The target is a protein from Oxalobacteraceae containing a cyanophycin synthase-like N-terminal domain; the sequence may cover that domain alone.

Target: MRIIDQRYLSSDNRYSTQPCLLSILEVDDAPATPAALASLDQRLLALLPGVRSHSGLVGMRGDDVPQIVRVVQQVALELRRLALNEVTVGFVGVVPRMQGRYRLVLPYAAKNAAAPALRIATQMVSALRAGRAFNLPAAVARLRALADRRLTARPAVAAAA

Starting binder, a 78-residue miniprotein: DEISEDERAYEMRLTMLRPFVKILSKIDSEDRLMDIYKILKKKFKSVTDDNIKQFYQSLLTFIYFRILQLNEDFDISQ

Backbone model:
């Protein structure tokens, strides 16, 4: 699966009064089996125990939104929490008449980290699906650096480490 | 201490947000969701505290997402 498009929407857009990142995620893999999803879930919770705290904050549209797409959005929300202490909601919907493509909408405060957070979330989920390790501390540090206008500043960062 | 204060503020906002999101998720009426949106938007306009502002912004956004789940062509502008 991969992100094929990302757009920044200014405030008061069709989705929110807040500025949003609209992303199109393409899922061209075979549907995950229940066993594969359970295995992914266990690896995900081991790496990101806080990812479940975003359950229910992601609205979905369409009967055919795969669980893997919702997982990517929840991972992106948790990465933003760890790096930036952001709290937000999200939306996932199908792209009409385009099988395997999904709209992911996330309000943001830190523009420079918003698109990278979703790309990193996609990479993490893909790595964990393949049974590979993922360097969470490095990903969080990268997002923090992208969002911070004062890259040399050392504020008390909400690092999960 | 800033890490602890930021983490505490995050958890408080999330704790406040979850009950309302759960209730709103069960509302299947576009008209009722829009009525709630209008009430909260009026309250939001008078809010000055940044944490309370962020809470209202998240609720308003979630209600709009719920309406979009029910009606993709909905335009919340009047």

The site spans helices, strands and loops. Initially, the binder's first helix lies along target Ser53, Leu57, Arg81 and Val87, while its third meets the Arg14 to Gln18 loop, Arg61, and Val89 to Phe91. All structures and changes in binding here are computed, not measured.

## Position 58

Problem: What does Ser58Asn, in the binder's third helix, do?

Solution: Predicted affinity is higher, and this mutant becomes the current lead. Serine only grazes the target. Asparagine reaches target Thr88 and hydrogen bonds to the Val87 backbone, plausibly outweighing a lost contact between binder Leu14 and target Leu57.

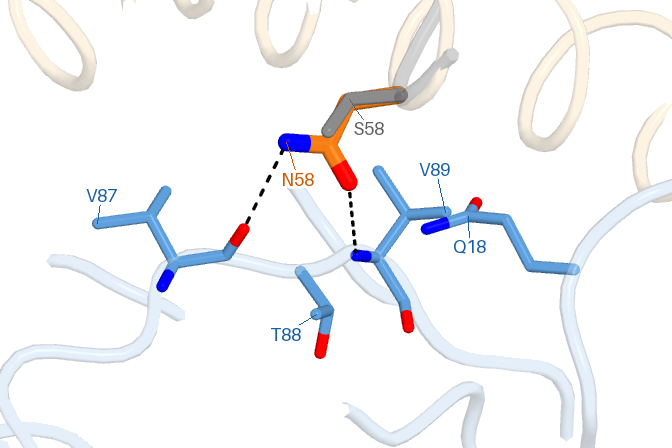
Ser58Asn near target Gln18, Val87, Thr88 and Val89, with the old side chain gray, the new orange and the target blue. Each close-up shows one of several predicted models, with close polar atoms joined by dashes; the description keeps to bonds found in a majority of the models.

## Position 64

Problem: How does Tyr64Lys, on the same helix, fare?

Solution: It is a better predicted binder and is kept. Tyrosine hydrogen bonds to the target's Arg14 backbone; lysine bonds to the Asn13 backbone instead, retaining Tyr15 and adding Ser16. A flexible chain may follow this loop more easily.

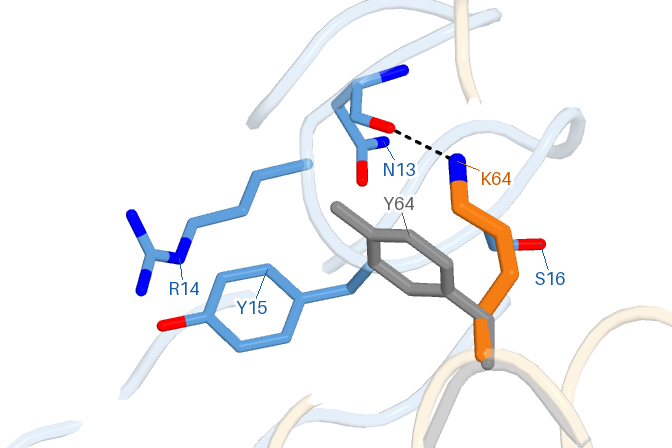
Tyr64Lys beside target Asn13, Arg14, Tyr15 and Ser16.

## Position 21

Problem: What follows from Val21Asp in the first helix?

Solution: The mutant ranks far lower, with no reliable docked structure. Valine rests against target Leu57, a hydrophobic neighbor that probably accommodates charge badly.

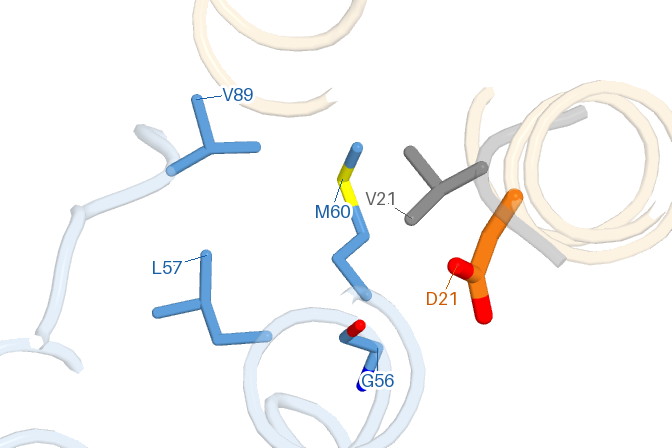
Val21Asp near target Leu57, Met60 and Val89.

## Position 18

Problem: Does Arg18Lys, also in the first helix, matter?

Solution: Predicted affinity is essentially unchanged, so arginine stays. It only brushes target Ser53, whereas lysine hydrogen bonds to that residue's backbone, evidently without net benefit.

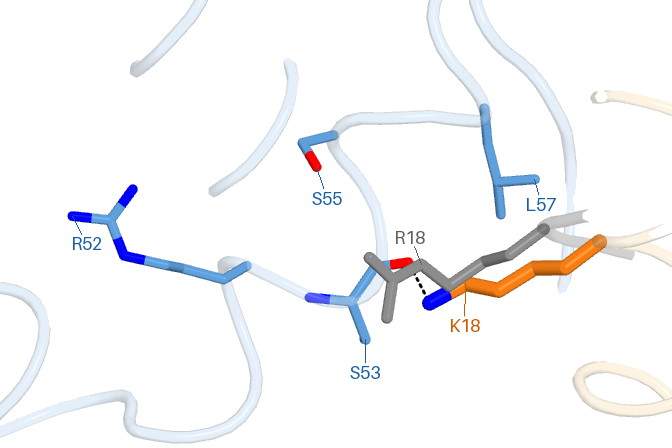
Arg18Lys near target Arg52, Ser53 and Leu57.

## Positions 14 and 61

Problem: What happens with Leu14Ile + Thr61His, in the first and third helices?

Solution: The pair ranks far lower and cannot be placed confidently. Leucine lightly contacts target Ser53, Leu57 and Val87; threonine hydrogen bonds to target Ser16 and Gln18 and touches Val89. Histidine may crowd that spot, but either swap could be responsible.

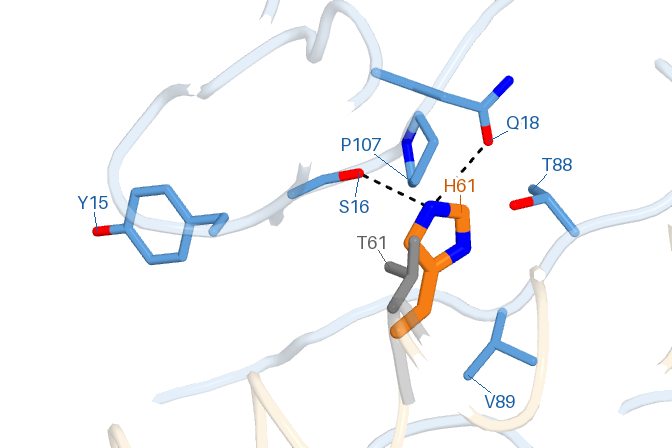
Thr61His among target Tyr15, Ser16, Gln18 and Val89.

## Position 58, aspartate

Problem: How does Asn58Asp compare with the current lead?

Solution: It is predicted to bind worse. Aspartate hydrogen bonds to target Thr88 but loses the Val87 backbone, perhaps because it lacks asparagine's donor group. Binder Phe62 also leaves target Val89.

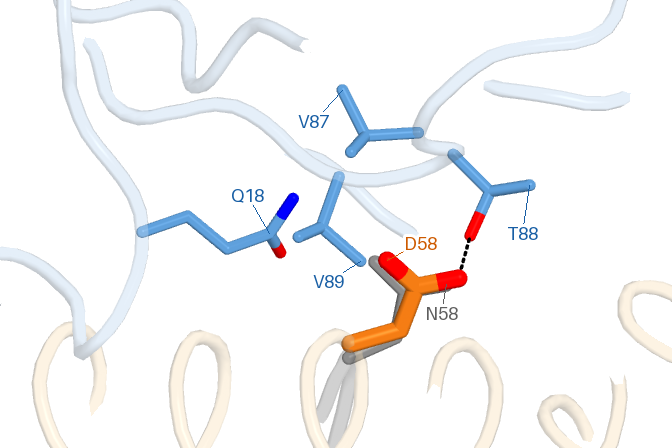
Asn58Asp beside target Val87, Thr88 and Val89.

## Position 58, phenylalanine

Problem: And Asn58Phe?

Solution: This mutant ranks far lower, and its placement is uncertain. The ring cannot replace the hydrogen bond to target Val87 and may be too bulky.

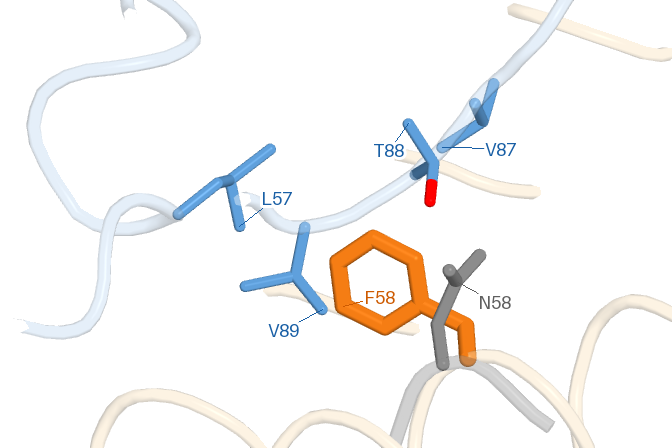
Asn58Phe near target Leu57, Val87, Thr88 and Val89.

## Position 58, methionine

Problem: What about Asn58Met?

Solution: Predicted affinity is lower. Methionine lies against target Val87 and Thr88 without the backbone hydrogen bond, suggesting that touching this loop is not enough. Asparagine stays.

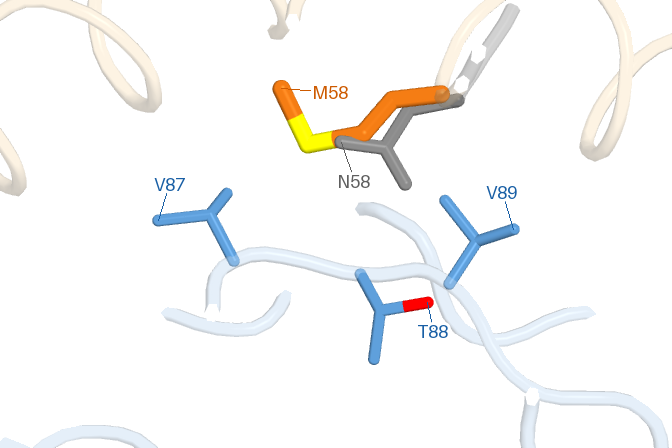
Asn58Met beside target Val87, Thr88 and Val89.

## Positions 10 and 65

Problem: What comes of Tyr10Ala + Phe65Met, in the first and third helices?

Solution: The mutant is a far better predicted binder and becomes the current lead. Alanine gives up target Arg81, Glu86 and Val87, retaining Asn85. Methionine keeps target Tyr15, Gly90, Phe91 and Pro107 but releases Val89 and Val105. Meanwhile, binder Leu14 and Arg18 settle against target Ser53, and binder Phe62 against target Leu57. Shedding bulk may seat the helices better, though neither swap can be credited alone.

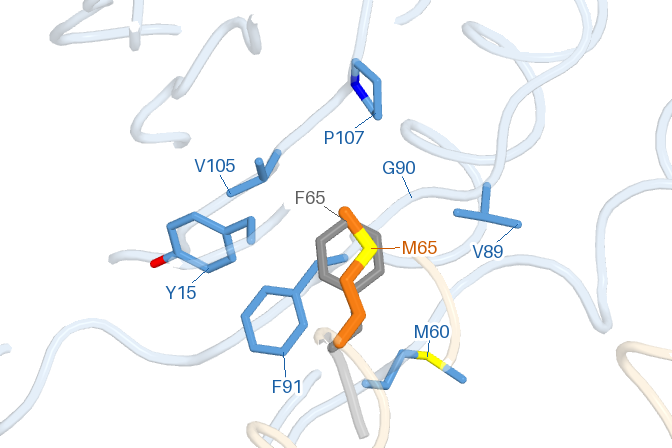
Phe65Met among target Tyr15, Gly90, Phe91 and Pro107.

## Position 6

Problem: What is the effect of Asp6Ala, early in the first helix?

Solution: It ranks about level and is not kept. Both side chains merely skim target Asn85.

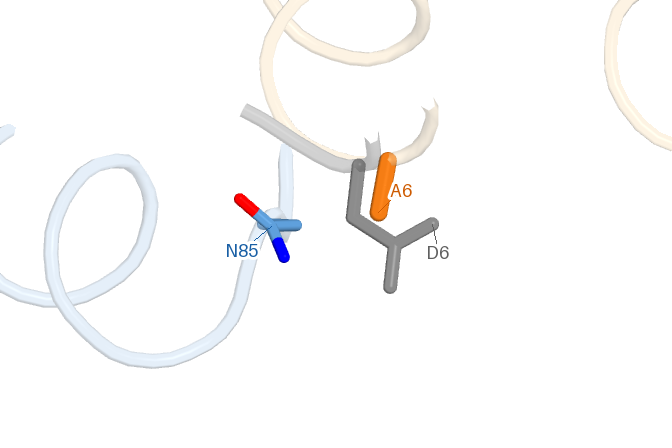
Asp6Ala near target Asn85.

## Position 70

Problem: How does Leu70Val, late in the third helix, fare?

Solution: Predicted binding hardly moves, and leucine stays. Its faint contact with target Arg61, which valine lacks, seems dispensable.

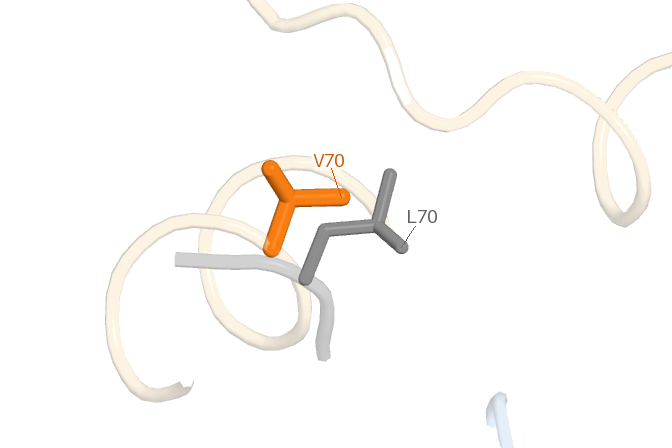
Leu70Val, with no target residue close enough to draw.

## Position 65

Problem: What does Met65Lys do?

Solution: It is predicted to bind far worse. Lysine hydrogen bonds to the target's Val58 backbone and touches Met60 and Phe91, but abandons Tyr15, Gly90 and Pro107. That largely nonpolar patch probably needs an uncharged occupant.

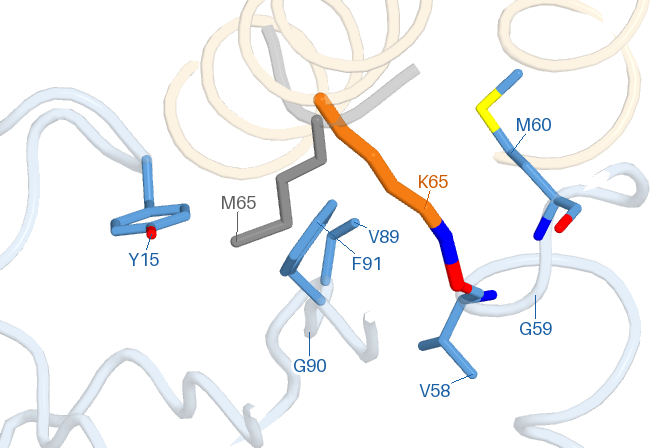
Met65Lys among target Tyr15, Val58, Met60 and Phe91.

## Positions 3 and 11

Problem: What results from Ile3Leu + Glu11Tyr in the first helix?

Solution: Predicted affinity is similar, so neither is kept. Position 3 makes no lasting contact either way, and tyrosine, like glutamate, only brushes target Arg81.

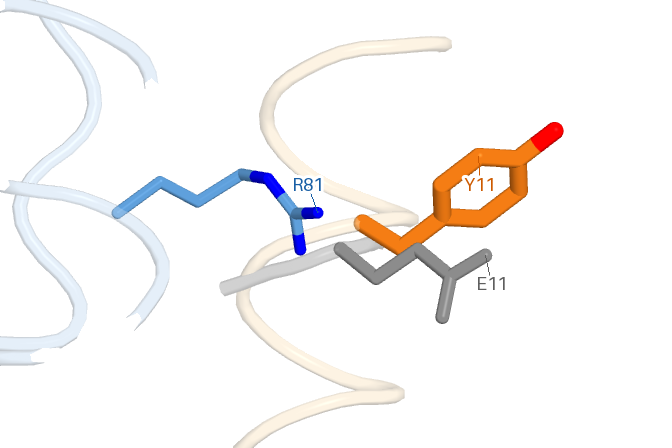
Glu11Tyr near target Arg81.

## Positions 3 and 7

Problem: And Ile3Met + Glu7Phe, in the same region?

Solution: The ranking is much the same, and the current lead stands. Methionine just reaches target Arg144. Phenylalanine trades glutamate's salt bridge with that arginine for contact with target Arg81 and Leu82, possibly an even exchange.

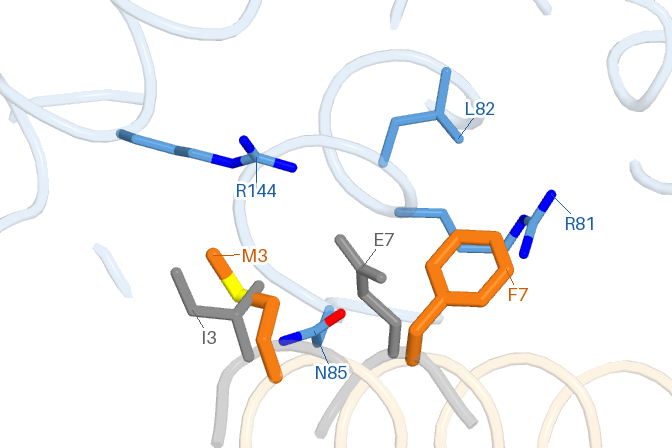
Ile3Met + Glu7Phe near target Arg81, Leu82 and Arg144.

## Positions 68 and 72

Problem: How does Leu68Thr + Glu72Asp, in the third helix and following loop, compare?

Solution: It is predicted to bind better, and both swaps are kept. Threonine preserves leucine's contacts with target Arg14 and Tyr15 and adds a hydrogen bond to the Arg14 backbone. Aspartate maintains the salt bridge to target Arg103, and binder Asp28 gains one with target Arg61. These polar additions may explain the gain, but the swaps' shares are unknown.

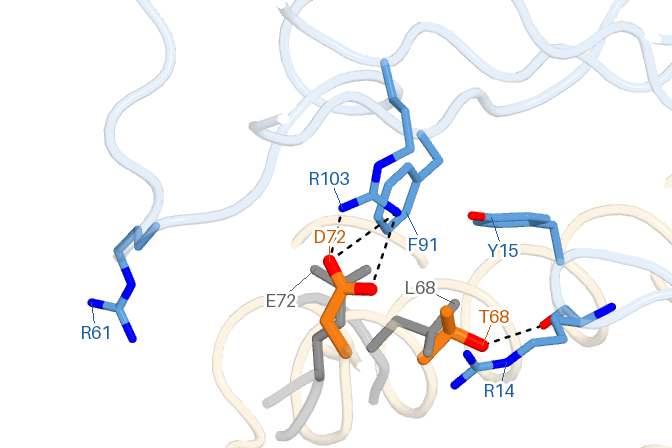
Leu68Thr + Glu72Asp near target Arg14, Tyr15 and Arg103.

## Position 61

Problem: What happens with Thr61Tyr in the third helix?

Solution: The mutant is a far poorer predicted binder and is dropped. Tyrosine reaches target Tyr15, Gly90 and Pro107 and hydrogen bonds to the Phe91 and Val105 backbones. Yet threonine's bond to target Ser16 disappears, as do binder Lys64's bond to target Asn13 and binder Asp28's salt bridge. The ring may disturb the surrounding fit.

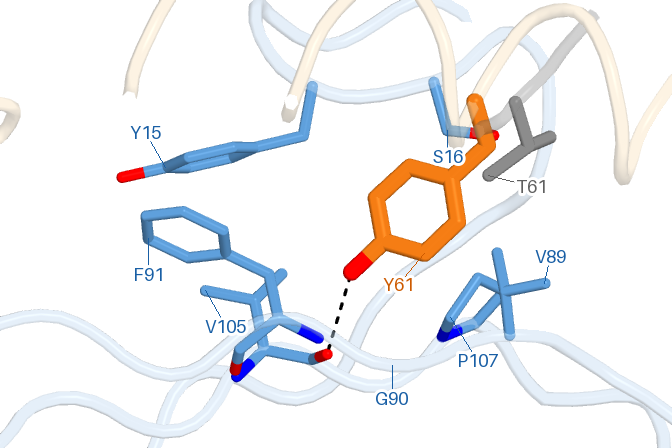
Thr61Tyr among target Tyr15, Ser16, Phe91 and Val105.

## What the target wants

The best design carries Tyr10Ala + Ser58Asn + Tyr64Lys + Phe65Met + Leu68Thr + Glu72Asp and ranks far higher than the start.

Final binder: DEISEDERAAEMRLTMLRPFVKILSKIDSEDRLMDIYKILKKKFKSVTDDNIKQFYQNLLTFIKMRITQLNDDFDISQ

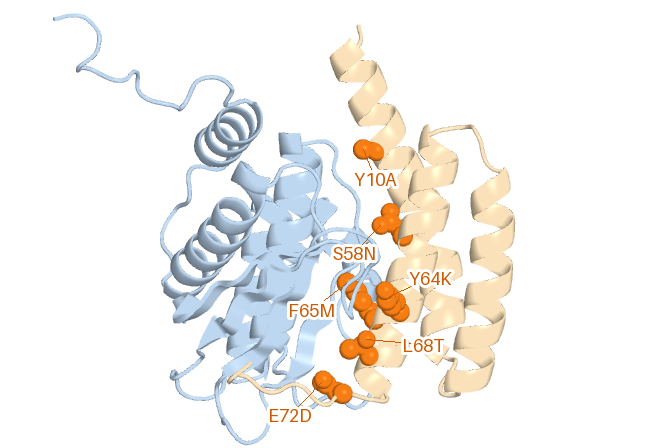
The final complex, with the target pale blue, the binder pale orange and changed side chains as orange spheres.

The predictions favor a third helix that hydrogen bonds to the target's loops: binder Asn58 to the Val87 backbone, a small Thr61 to Ser16, Lys64 to the Asn13 backbone, and Thr68 to the Arg14 backbone. Nonpolar side chains suit the rest, with binder Met65 against target Tyr15 and Phe91, and binder Leu14, Leu17 and Val21 against target Leu57. Small Ala10 is favored alongside Met65, and binder acids at 28 and 72 complement target Arg61 and Arg103.

They disfavor aspartate at binder position 21, lysine at 65, large rings at 61, and aspartate or nonpolar replacements at 58. The swaps tried at 3, 6, 7, 11, 18 and 70 make little predicted difference.